# Editing a nanobody against a SiaC family protein

Target, a SiaC family regulatory phosphoprotein domain-containing protein from Cytophagales (possibly one domain of it): MRPLVYEQTRFSPRVIFDAGNGVFEMEGTLMLEDNKVFFQTINRWWRIYQQSPNPQTKIVCKLNYYTLATDNFLMQWLYVLKDIPNVELIWYYNPDDWEMQEYATTYQSNYSFVKLKEEKVR

Starting nanobody: QVQLVESGGGLVQVGGSLRLSCVVSGSDFDGVNVGWYRQAPGKRREMVADIFFPDIINYAGSVKGRFTISRDNAKKTSYLQMNNVKPEDTGVYYCRLGPSSRYWGQGTQVTVSS

Co-folded model of the target and the binder:
Amino acid sequence: MRPLVYEQTRFSPRVIFDAGNGVFEMEGTLMLEDNKVFFQTINRWWRIYQQSPNPQTKIVCKLNYYTLATDNFLMQWLYVLKDIPNVELIWYYNPDDWEMQEYATTYQSNYSFVKLKEEKVR
Amino acid sequence: QVQLVESGGGLVQVGGSLRLSCVVSGSDFDGVNVGWYRQAPGKRREMVADIFFPDIINYAGSVKGRFTISRDNAKKTSYLQMNNVKPEDTGVYYCRLGPSSRYWGQGTQVTVSS
């Protein structure tokens, strides 16, 4: 399966999804209202991956988001991920960001494969 | 501009029924989490029911079997059907979009009387 790699921009995260090397990382900001192609590409990649997944799938995620469009993407993404065997999503969050903490807690409450970790900010 | 407007609150007798509505405007509704919360006097706001994408429904233990959450995507509306109400169901009921604290309604009062 071909890796999905995106460079970080001011409004979109760095993405490395590489099944061959077992690296699944997304880090940065998701703040663009018009990110439909970006979200569709990521969701399509994971829908293909779930048909022949690795024995273990560990995803590291560190995102900043505040829009309903970002929520819609994350909900669709988590819905695909839930069916991948032995999947784990490590979600790093800033404990000083009350709104982000509420997001992370809500997603973990609905998906047991989501694990929260505090990001050390100093 | 996103707006949420709750309606259908009021006075209801113990054991009675009431249906709350939350109409959403200024946003896409399909594929968005929607939830109902309540706050009784002197208590923290608590989750009552939510619909998590795509159709995962959760209820608080205190209302399970008595309340039903639903949505009509064409009308951008969520409903909370409250049956067999109890005095402890008294409070202000809020609807919410997504897990974000920015998208709350103003609330509608439900008062359960004997």

The site lies on the target's helical stretches from L68 to Y79 and from E99 to N110, together with the loop residues Y65, Y66, T67, D97 and Y111. Numbering runs sequentially along each chain, without an antibody scheme. All structures and binding effects here come from computation, with nothing measured. Each variant was built on the best design so far and compared with it.

## CDR3 and CDR1

The first variant carried L97F in the binder's CDR3. The starting design had no reliable pose, so the leucine had no known contacts. The predicted effect was negative. The complex stayed uncertain, leaving no contacts to explain why.

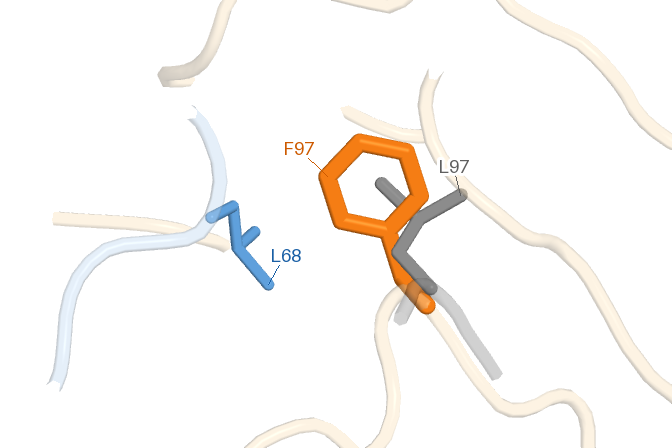
L97F near target L68, with the old side chain in gray, the new one in orange and target residues in blue. The close-ups each come from a single predicted structure, whose polar contacts are dashed; the discussion ignores those that don't recur across predictions.

L97M replaced the same leucine with a more flexible chain. This edit also had a negative predicted effect, again without a dependable pose to interpret.

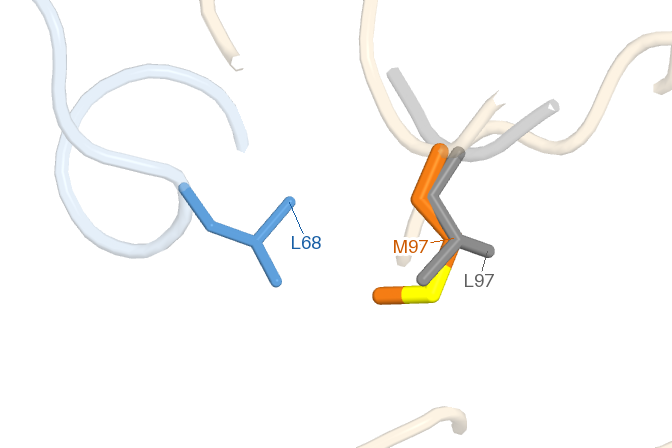
L97M near target L68.

N33Y+S100K changed two small polar residues, in CDR1 and CDR3, neither with known partners. The predicted effect was positive, and the pair was carried forward. A pose now emerged, with Y33 against target M75. K100 lay along target Y65, M100 and Y103, formed a salt bridge with D97, and hydrogen-bonded to the Y65 backbone and, through its own backbone, to Y103. Lysine plausibly suits this spot because its carbon chain can rest on aromatic rings while its tip reaches an acid. The credit cannot be divided between the two edits.

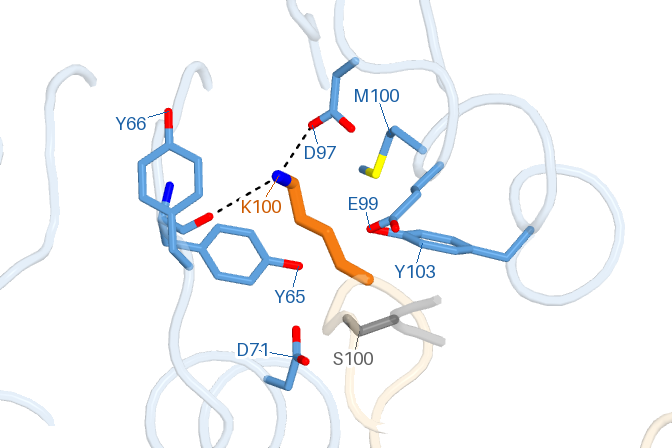
S100K among target Y65, D97, M100 and Y103.

## Facing the target's helices

G98Y put a ring on a CDR3 glycine that only grazed target L68 and D71. The predicted effect was strongly negative, and the pose became unreliable. The loop may have little room here, or may need a backbone shape that glycine adopts easily.

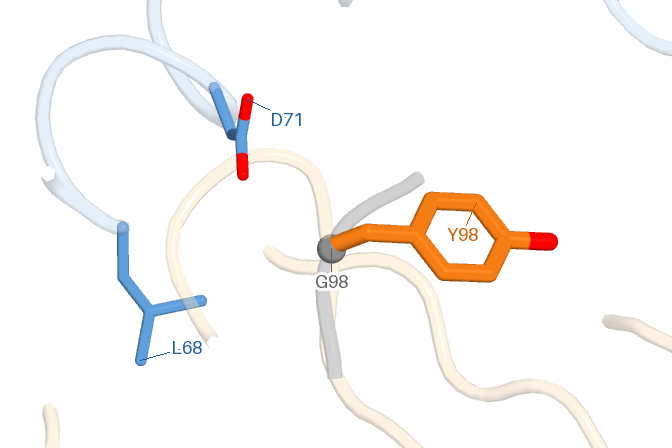
G98Y laid onto the earlier pose, beside target L68 and D71.

In CDR2, D50E lengthened an aspartate that just brushed target T106. A large negative effect was predicted, with no trustworthy pose. The charge was unchanged, so length may matter, but so faint a contact does not explain the result.

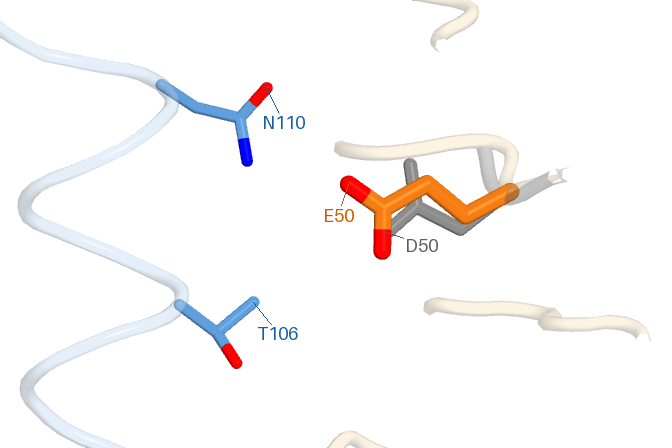
D50E near target T106 and N110.

G31K+R102F changed a CDR1 glycine at the edge of target N72 and a CDR3 arginine that lay against target E99 and formed a salt bridge with it. Together they had a strongly negative predicted effect, and the model no longer settled on a pose. Losing the charge pair is a plausible cause, though the added lysine could be equally responsible.

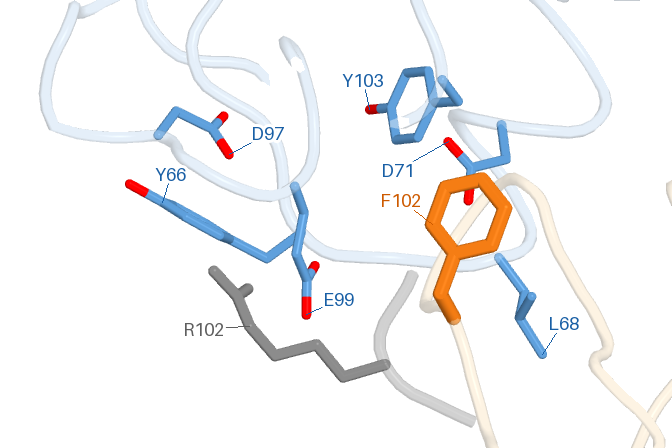
R102F laid onto the earlier pose, near target D97, E99 and Y103.

P99R replaced a CDR3 proline nestled among target D71, M75, Y103 and Y107. The predicted effect was sharply negative and left the placement uncertain. Despite the nearby acid, this patch is mostly hydrophobic and probably accommodates a long, charged side chain poorly.

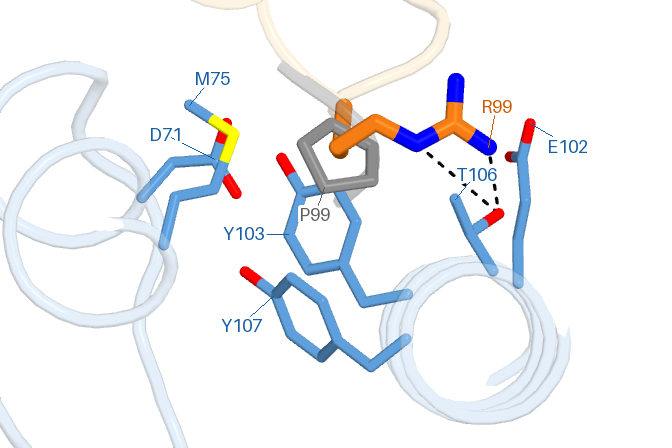
P99R among target D71, M75, Y103 and Y107.

G31R+F53L revisited the glycine near target N72 and shrank a CDR2 phenylalanine resting on target M75, Q76 and Y79. Here too the prediction was strongly negative, with no clear pose. Leucine may cover that surface less well than a ring. However, both variants with a long basic residue at binder position 31 fared badly, and neither isolated it.

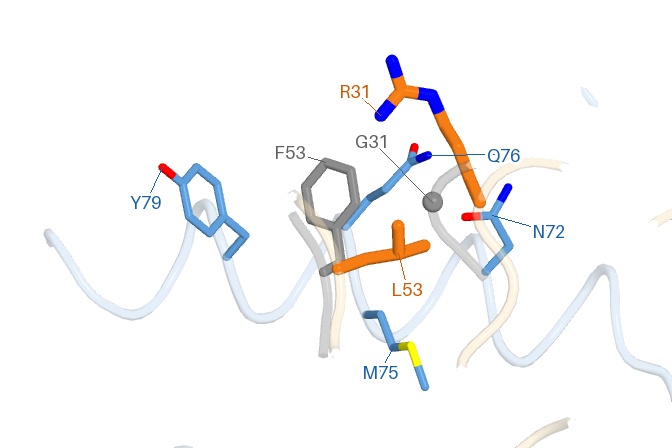
G31R+F53L near target N72, M75, Q76 and Y79.

## The CDR3 tip and CDR2

P99L returned to the proline among target D71, M75, Y103 and Y107. Its predicted effect was positive, and it joined the best design so far. L99 packed against target M75, T106 and Y107, and its backbone hydrogen-bonded to D71. Binder K100 gained a backbone hydrogen bond to target D71 and a hydrogen bond to Y103, while binder S101 settled against target T67. Leucine likely fits the hydrophobic patch better than arginine did, while supplying the backbone NH that proline lacks.

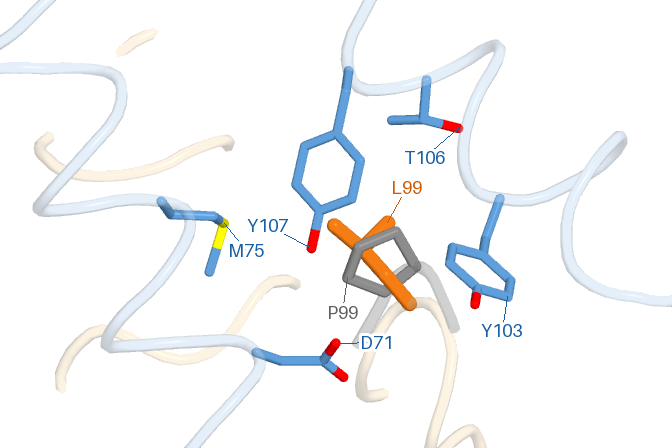
P99L among target D71, M75, T106 and Y107.

F52Y+K100S altered two well-connected residues. Binder F52 touched target M75, T106, Y107, N110 and Y111, while K100 engaged Y65, D71, D97 and Y103. The predicted effect was large and negative. Y52 kept all of the phenylalanine's partners. S100 touched target Y66 and Y103 and hydrogen-bonded to D71, but lost Y65 and the D97 salt bridge. Binder S101 also lost contacts with target T67 and D71, and binder R102 lost a salt bridge with target E102. This points toward the missing lysine, although the new hydroxyl at position 52 was not tested alone.

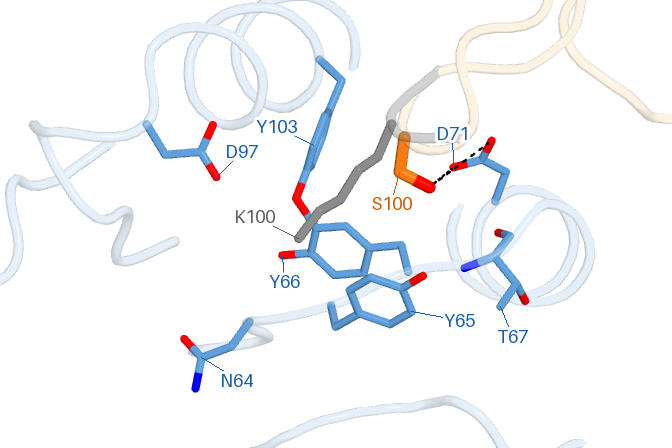
K100S near target Y65, Y66, D71, D97 and Y103.

L97V+L99F shortened the leucine that skimmed target L68 and enlarged the one bonded to D71 and packed against M75, T106 and Y107. For this pair the predicted effect was strongly negative, and no reliable pose remained. A ring may be too bulky at position 99, but the valine could also have contributed.

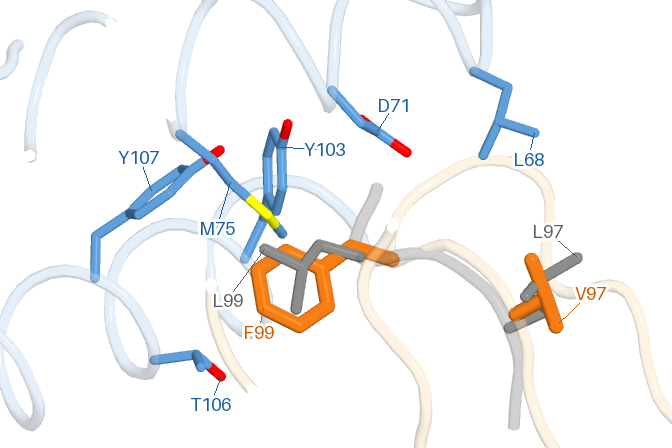
L97V+L99F near target L68, D71, M75, T106 and Y107.

N58G removed a CDR2 side chain that hydrogen-bonded to target N110. The predicted effect was heavily negative. G58 made no lasting contact, and binder K100 lost a hydrogen bond to target Y103. The asparagine pairing may help hold the whole binder in register, and glycine could also loosen CDR2.

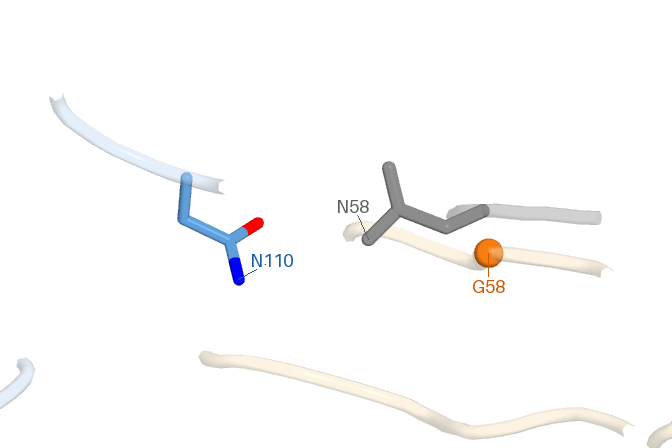
N58G beside target N110.

## Around target L68, N72 and E102

V32A trimmed a CDR1 valine that lay against target N72. A positive effect was predicted, and the edit was kept. A32 only lightly touched target L68, N72 and M75, but binder L97 now packed against L68. The smaller side chain may have let the neighboring loops seat more closely.

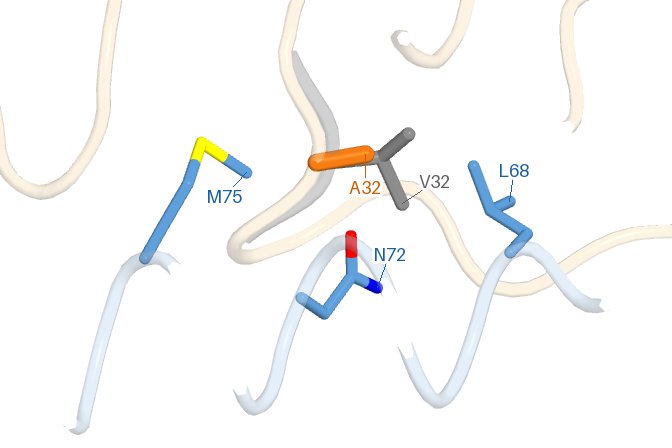
V32A near target L68, N72 and M75.

D28E extended a CDR1 aspartate that grazed target L68. The predicted effect was essentially neutral, so the aspartate stayed. Glutamate made the same marginal contact, suggesting that this edge position tolerates either length.

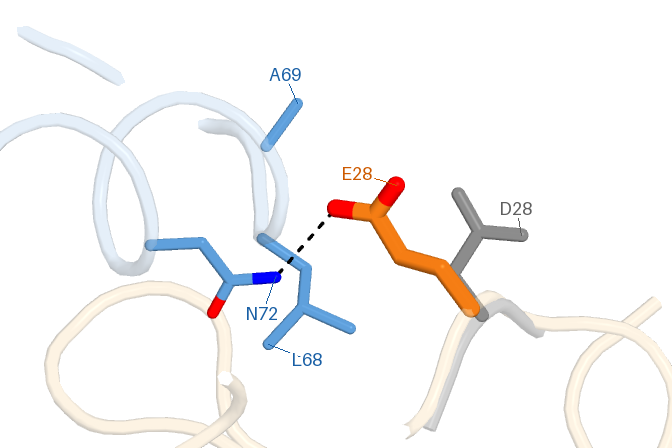
D28E near target L68, A69 and N72.

L97I rearranged the branching of the leucine now resting on target L68. The predicted effect came out negative. I97 still packed against L68, and binder I56 gained contact with target Y111, but binder Y33 lost target T106. Branching next to the backbone may have shifted the fit. With phenylalanine and methionine also disfavored earlier, hydrophobicity alone seemed insufficient at this position.

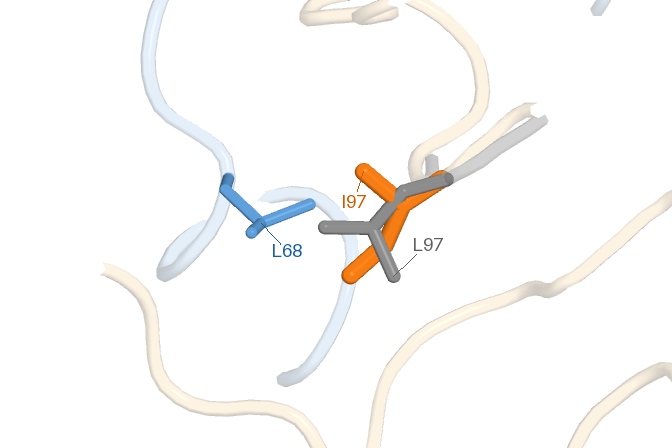
L97I beside target L68.

F52A+G98R removed the ring spanning target M75, T106, Y107, N110 and Y111, and enlarged the glycine near L68 and D71. The combination had a strongly negative predicted effect, with no dependable pose. Either edit could account for it, since one stripped a broad hydrophobic contact and the other added bulk where tyrosine had already fared badly.

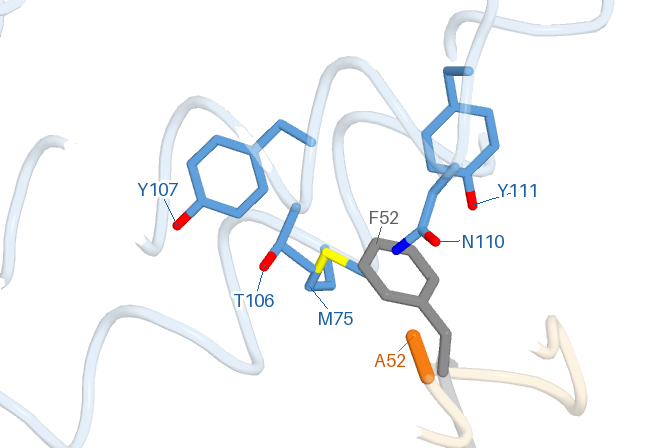
F52A facing target M75, T106, Y107, N110 and Y111.

S27G took the side chain from a CDR1 serine on the fringe of target L68. In the prediction, the effect was negative. G27 still brushed L68, and binder D28 even gained a backbone hydrogen bond to target N72. The contacts do not explain the loss, though added loop flexibility might.

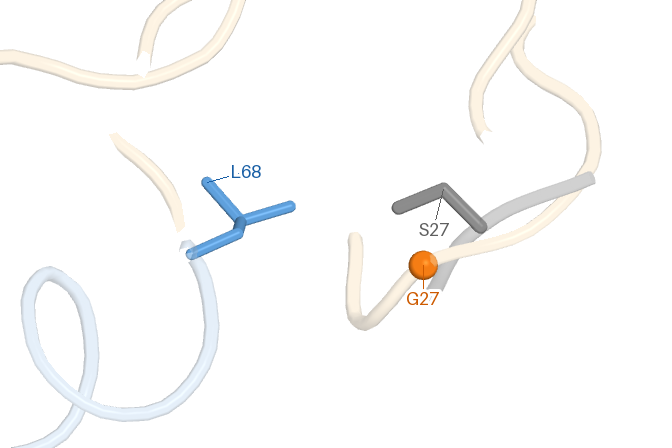
S27G near target L68.

A32Y enlarged the alanine in light contact with target L68, N72 and M75. Its predicted effect was negative. Y32 packed against target L68 and N72, and the binder's own Y103 reached L68, but binder Y33 lost target T106. As alanine outperformed both valine and tyrosine, bulk here probably disturbs the seating of neighboring residues, even when it adds contacts.

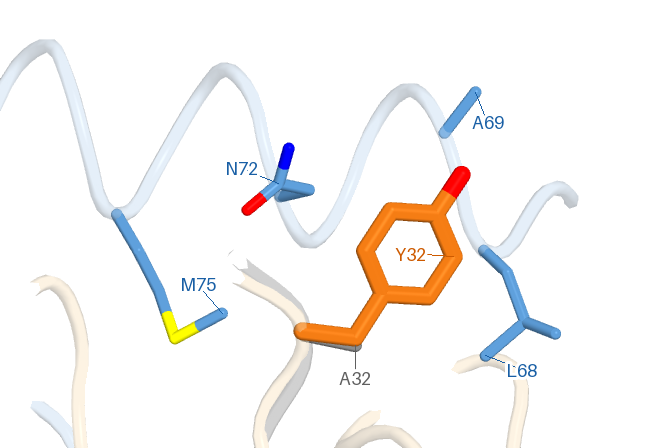
A32Y near target L68, N72 and M75.

R96Y replaced a CDR3 arginine that formed a salt bridge with target E102. The predicted effect was severely negative, and the pose became uncertain. Tyrosine cannot supply the positive charge, which suggests that this pairing helped anchor the loop.

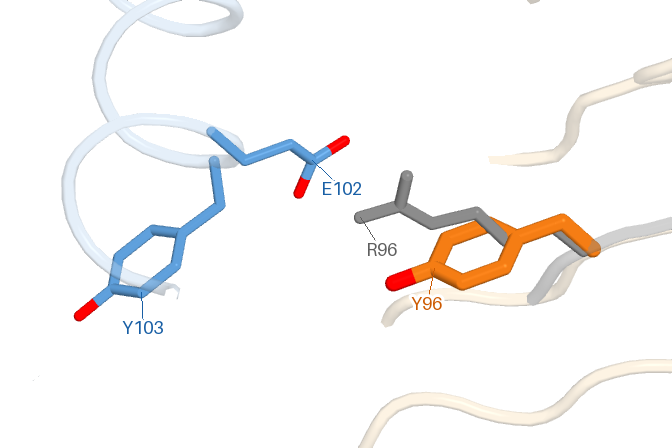
R96Y laid onto the earlier pose, beside target E102 and Y103.

## What this target wants from a binder

The best design overall carried V32A+N33Y+P99L+S100K. It was predicted to be far better than the start, although its modelled interface was only moderately confident.

Final nanobody: QVQLVESGGGLVQVGGSLRLSCVVSGSDFDGAYVGWYRQAPGKRREMVADIFFPDIINYAGSVKGRFTISRDNAKKTSYLQMNNVKPEDTGVYYCRLGLKSRYWGQGTQVTVSS

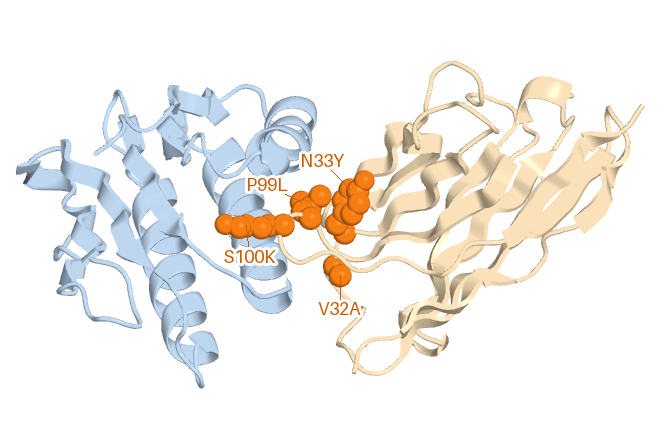
The final complex, with the target in pale blue, the binder in pale orange and side chains that differ from the start as orange spheres.

The predictions favor hydrophobic cover over target M75 and the nearby Y79, T106, Y107 and Y111. Binder Y33, F52 and F53 supplied rings, and P54 rested on target Y79. Leucine was preferred at binder position 99 in that patch, and at 97 against target L68.

They also favor positive charge facing the target's acids, with binder K100 paired with D97, R96 with E102, and R102 with both E99 and E102. Hydrogen bonds completed the modelled interface. The backbone of binder residues 99 to 101 engaged target D71, S101 bonded to the backbone of target Y66 and L68, and binder N58 paired with target N110.

Small residues were favored at binder positions 32 and 98, and possibly 31. The predictions argue against adding bulk there, placing arginine at 99, lengthening D50, removing the basic side chains, or reducing S27 or N58 to glycine. The support for individual choices at 31, 33, 52, 53, 100 and 102 is less direct, because those positions were only ever edited in pairs.